Mutations of a minibinder against a bacterial DUF427 domain-containing protein

The binder covered an exposed strand of a bacterial DUF427 domain-containing protein, together with a helix near the target's N terminus and several neighbouring loops. All structures and binding outcomes described here were computed, and none was measured.

Target sequence: MAEPPEWIRAAREQWHWRGHARPPFADEPAPGQTSVWDFPRPPQLAPDTREVIVRWGGLEVARTRRAVRVLETGHPPSFYLPWADVARHLLQPAQGGSFCEWKGPARYWSLVHGDQSLTNVAWSYPEPLASAEALADCVAFYPTDLSCTVDGQPVMPQPGGFYGGWITPELAGPFKGGPGSGGW

Starting binder, 63 residues: LSFKEAKMKIVIQTADGKIFEFPVPEGTSLFKAFELFPKNGDRENFLKHFDGEAKLWLEPVKN

Modelled complex:
Amino acid sequence: MAEPPEWIRAAREQWHWRGHARPPFADEPAPGQTSVWDFPRPPQLAPDTREVIVRWGGLEVARTRRAVRVLETGHPPSFYLPWADVARHLLQPAQGGSFCEWKGPARYWSLVHGDQSLTNVAWSYPEPLASAEALADCVAFYPTDLSCTVDGQPVMPQPGGFYGGWITPELAGPFKGGPGSGGW
Amino acid sequence: LSFKEAKMKIVIQTADGKIFEFPVPEGTSLFKAFELFPKNGDRENFLKHFDGEAKLWLEPVKN
């Protein structure tokens, strides 16, 4: 996969927090918790064998024990689920996308069933950058209007609606995307 | 290519909600957005707001 243009790659040099030290506003993790501010930047891919289930009302959208998490400083992990474990017939390509400086360009998907739909609820990286090649056959979901669980524990959405990280009880924040988090 | 001549534009939104846009030909791929971002445009201002992720889409140019 081609690297992004140089003028964009220069943004990587502006990262203040990289997992070496927590910012002064970081929450102290309770026993058994992990601070998201200890996650690295550049991000790390981490296979996860816990059971992940994504439901949309009464519909099972995905079920897998082969998720890949993206761990990045200040973010709850995003969960990438293999397409083989997703009810693909419920997903339609959506207009628009996103760009991540180290994963590359993403395409959006909507969930559609009968007369109901959730627009731009999922994304995938069809042409990931070399650092994110493991994500090429995966899809990830915003949990806001879905019921997502990890080993049966409910997932809460990352605040602000822009990022799609999954908040689970073992994580200590604060998380990027909330009020006052600009510049983090 | 000017907004007056173009039928489409790329719109880019940073996590803090700032909007950047520029005209593009019909059929332009969103995956080329940063290659197409004009060199004499708002690149420096974009970088002040870009934290590593941005949302992208195409819209018709309204006249």

In the starting model, binder residues G52, A54 and L56 formed backbone hydrogen bonds with target E101, F99 and G97, pairing the binder's third strand with the target. Side chains from both binder helices surrounded target W7, while binder A15 lay against target F162 and Y163. Each mutant was made from and compared with the template, meaning the best design up to that point.

For the A54V mutant, the predicted strength of binding persisted. The valine, in the third strand, kept the backbone bond to target F99 and added packing against that residue. Binder E53 shifted onto target F162, losing both a salt bridge to target K103 and an unfavourable approach to E72. These changes may have cancelled out, and the template was kept.

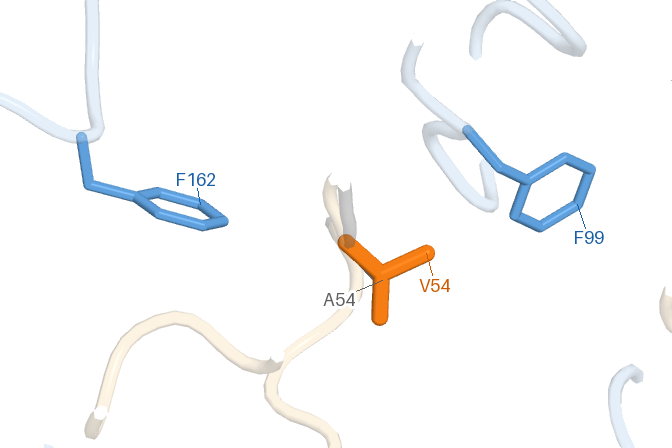
A54V beside target F99 and F162, with the old side chain in gray, the new one in orange and target residues in blue. These views use one predicted model apiece and draw its polar contacts as dashes; the text goes by what most predictions agree on, which may be fewer bonds.

Modelling suggested that Q13K did not appreciably affect recognition of the target. Glutamine and lysine at this first-strand position both only grazed target F162, so the added charge probably had little to act on. The mutation was not retained.

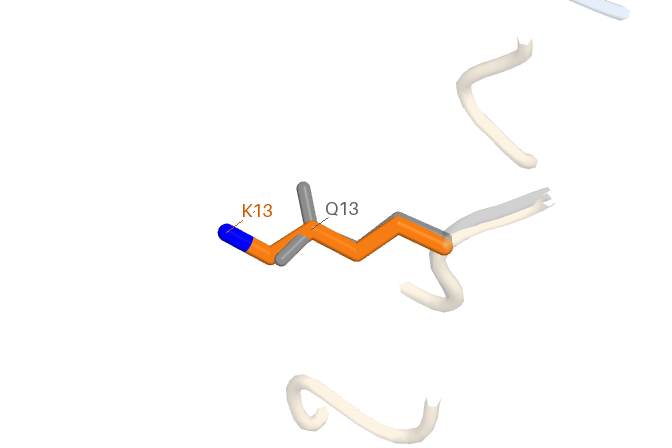
Q13K, with no target residue near enough to be drawn.

G52Y was expected to leave binding about as it was. In the loop before the third strand, tyrosine preserved the backbone bond to target E101, lay against P43, E72, H75, C100 and E101, and hydrogen-bonded to K103. Binder D51 changed partners, and binder F46 left target I8. The larger footprint brought no evident benefit, and glycine stayed.

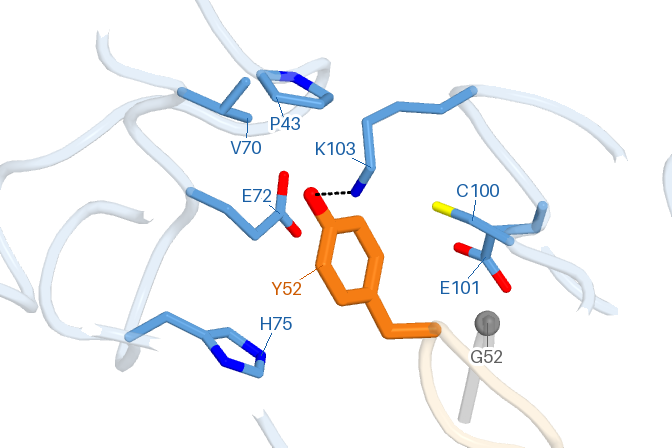
G52Y among target P43, E72, H75, C100, E101 and K103.

All told, the K55R mutant was predicted to bind much like the template, which it did not replace. Lysine in the third strand had rested on target F162. Arginine did too, and added hydrogen bonds to target Y108 and Y142 and the backbone of G161 and F162. The cost of desolvating and ordering a flexible side chain may have offset these bonds.

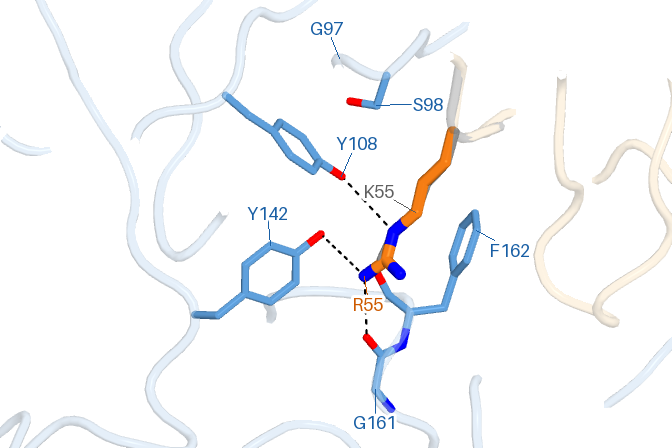
K55R near target Y108, Y142, G161 and F162.

Weaker binding was computed for D51V, and it was discarded. The loop aspartate had hydrogen-bonded through its side chain to target Y163, whereas valine kept only the backbone bond to target R41. Binder E53 also lost its salt bridge to target K103. A branched, nonpolar residue probably suited this polar site poorly.

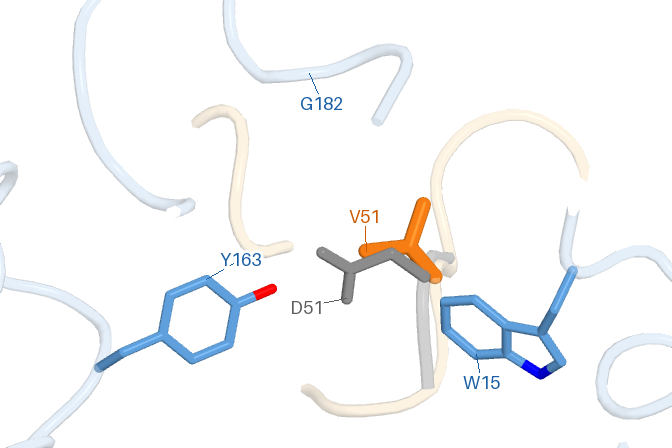
D51V near target W15, Y163 and G182.

Binding was evaluated for R43Q with K55I, which together helped in the prediction. In the second helix, glutamine only brushed target W7, against which arginine had packed, while isoleucine maintained the contact of position 55 with target F162. Binder F50 exchanged target F99 for W7, and binder D51 gave up target R41 for a salt bridge to K176 and a backbone bond to Y163. Neither mutation could be credited separately, and the double mutant became the template.

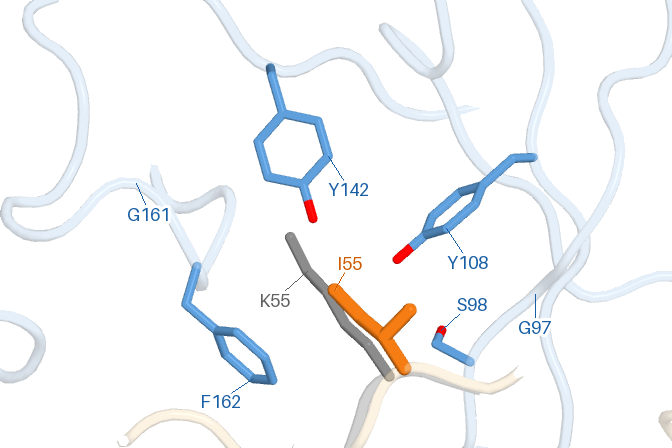
K55I near target S98, Y108, Y142 and F162.

For the mutant combining P38M and A54V, modelled binding strength held about level. Proline in the first helix had made no consistent contact, whereas methionine reached target W7, and valine again packed against target F99. Binder D51, however, lost its backbone bond to target Y163 and its contact with G182, possibly offsetting the gains. The pair was not adopted.

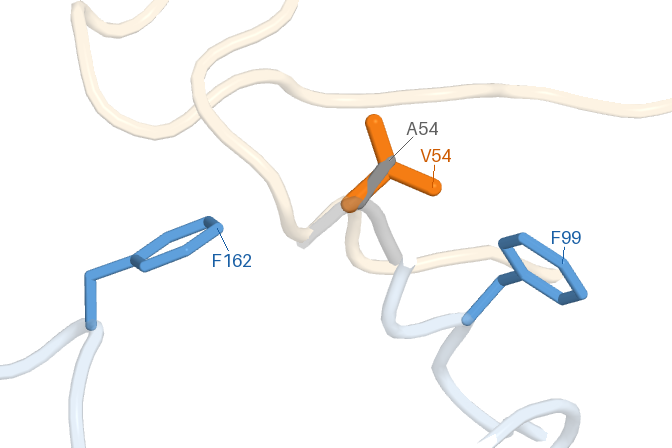
A54V in the double mutant, beside target F99 and F162.

The model suggested that D51L greatly hindered recognition of the target. In the template, aspartate formed a salt bridge with target K176 and hydrogen bonds with Y163 and the G183 backbone. Leucine retained only the packing against G182. Loss of this polar network was the likely cause, and aspartate stayed.

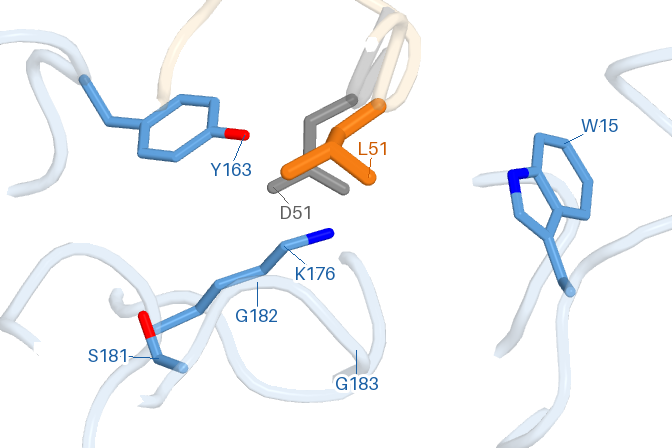
D51L among target W15, Y163, K176, G182 and G183.

Q13G was expected to weaken binding and was set aside. Both residues made only marginal contact with target F162, so direct contacts did not explain the result. Glycine may have destabilized the first strand in a way that lysine had not. Binder F50 also shifted from target W7 and A11 toward I8.

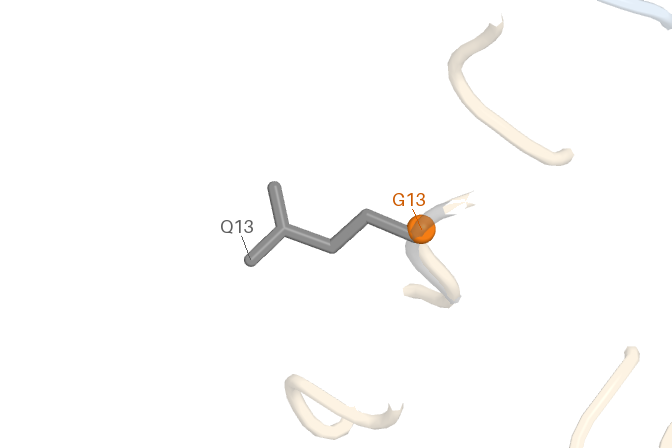
Q13G, with no target residue within drawing distance.

Overall, the mutant carrying F50L and D51G was predicted to bind far more weakly, and it was dropped. In the template, F50 lay against target W7, A11 and E101, next to the polar network of D51. The mutant could not be placed reliably on the target, so its contacts were unknown and the loss could not be divided between the mutations.

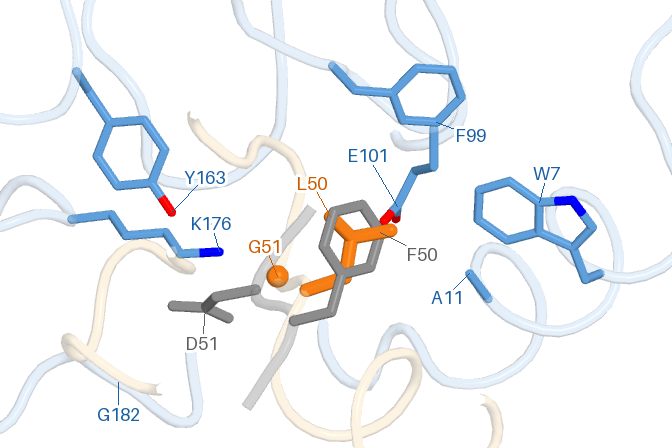
F50L and D51G with target W7, A11, F99, E101, Y163 and K176.

For F50M with D51W, much weaker binding was computed, leaving the template unchanged. Methionine touched target I8, F99 and E101 but not W7 or A11. Tryptophan lay against target G182 and G183 and bonded through its backbone to Y163 and K176, but could not form the salt bridge. This fitted a preference for aspartate, although removing the phenylalanine may also have mattered.

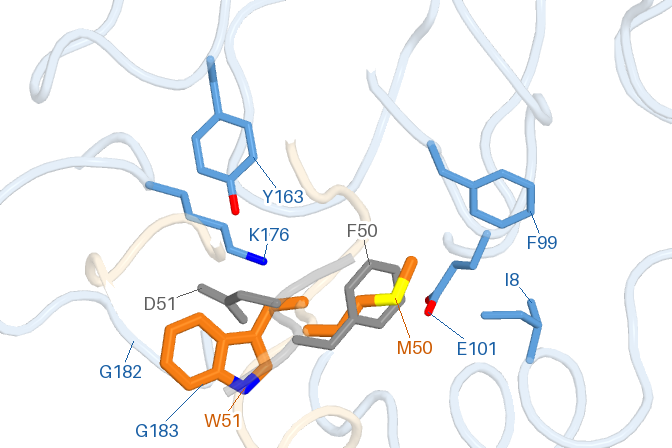
F50M and D51W with target I8, F99, E101, Y163, K176, G182 and G183.

When evaluated, L56I neither clearly helped nor hurt predicted binding. Isoleucine preserved this third-strand residue's backbone bond to target G97 and its packing against G97 and S98, and also reached F99. The two similar side chains appeared interchangeable, and leucine was kept.

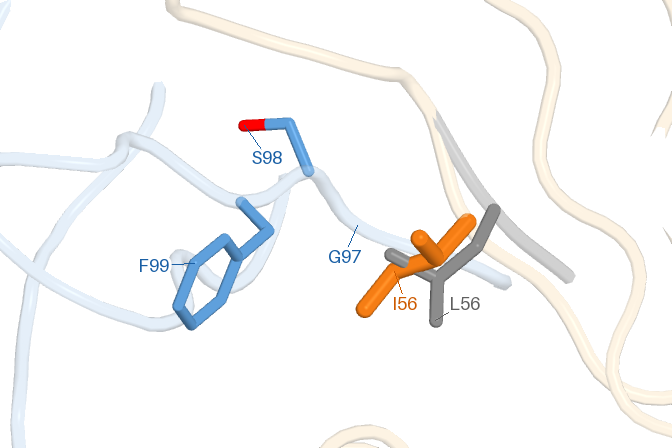
L56I beside target G97, S98 and F99.

For the P38M single mutant, the predicted strength of binding grew. Methionine packed against target W7, which proline had not steadily contacted, and binder F31 moved from target P126 to A106. A flexible, nonpolar side chain suits an indole ring, and removing proline may also have eased the first helix. Binder D51 lost its side-chain bond to target Y163, suggesting that this bond was dispensable. The mutant became the template. Its benefit had apparently been masked earlier by A54V, although that mutation was neutral in the starting design.

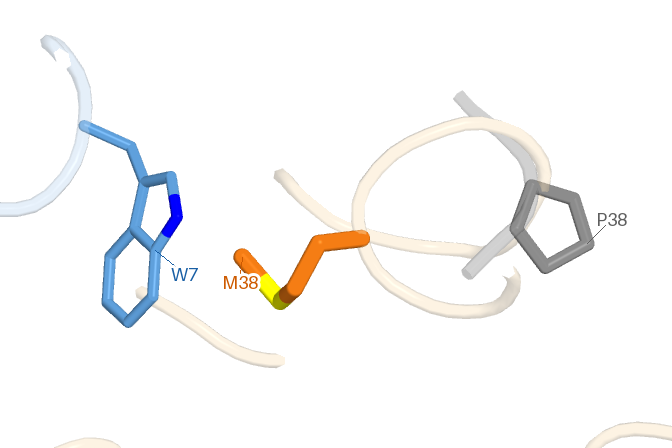
P38M beside target W7, with the old binder laid onto the new pose.

Modelling suggested that I55K, a return to the starting residue, enhanced recognition of the target, and it was carried forward. Both side chains rested on target F162, so the contacts offered no explanation. Lysine may better suit a partly exposed position, consistent with the tolerance of arginine. The result hinted that R43Q had driven the earlier joint gain, though it was never tested alone.

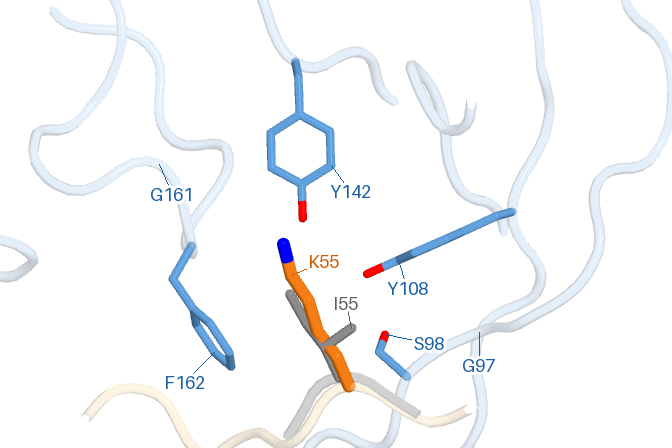
I55K near target S98, Y108, Y142 and F162.

Q43K was expected to leave binding essentially unchanged. Lysine restored packing against target W7, which glutamine only skimmed, but the starting arginine had made that contact too. Contact with W7 from this position therefore seemed to add little, and glutamine remained.

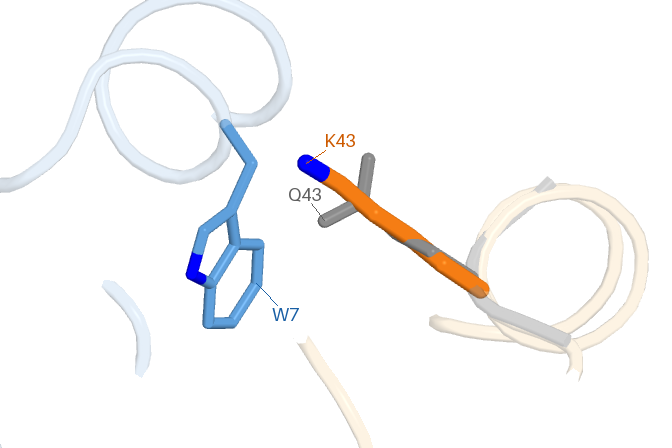
Q43K beside target W7.

The best design differed from the start by P38M and R43Q. It was predicted to bind far better than the starting binder, with a confidently modelled interface.

Final sequence: LSFKEAKMKIVIQTADGKIFEFPVPEGTSLFKAFELFMKNGDQENFLKHFDGEAKLWLEPVKN

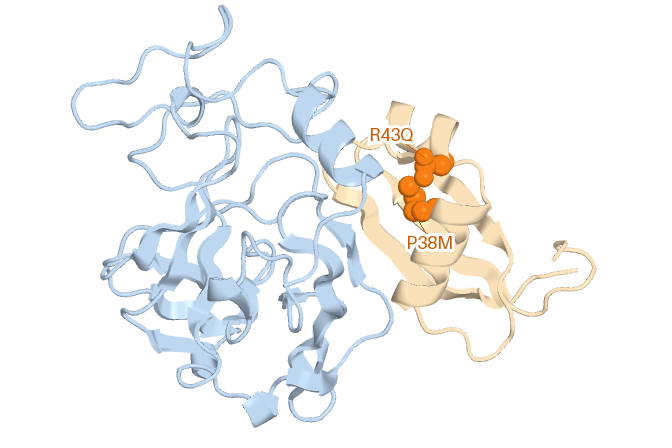
The final complex, with the target in pale blue, the binder in pale orange and the side chains that differ from the start as orange spheres.

Taken together, the predictions favoured a binder that paired its backbone at positions 52, 54 and 56 with target E101, F99 and G97, and enclosed target W7 with nonpolar side chains, here F34, M38, L47 and F50. They favoured aspartate at binder position 51, facing target K176 and the G183 backbone, and every mutant that replaced it fared worse. Against target F162, binder position 55 was best served by a long, basic side chain, while glutamine or lysine sufficed at position 43. The predictions argued against nonpolar residues at binder position 51, replacing F50 and D51 together, glycine at 13, isoleucine at 55, and valine at 54 alongside M38. Extra contacts from binder Y52, R55 or I56 brought no clear predicted gain.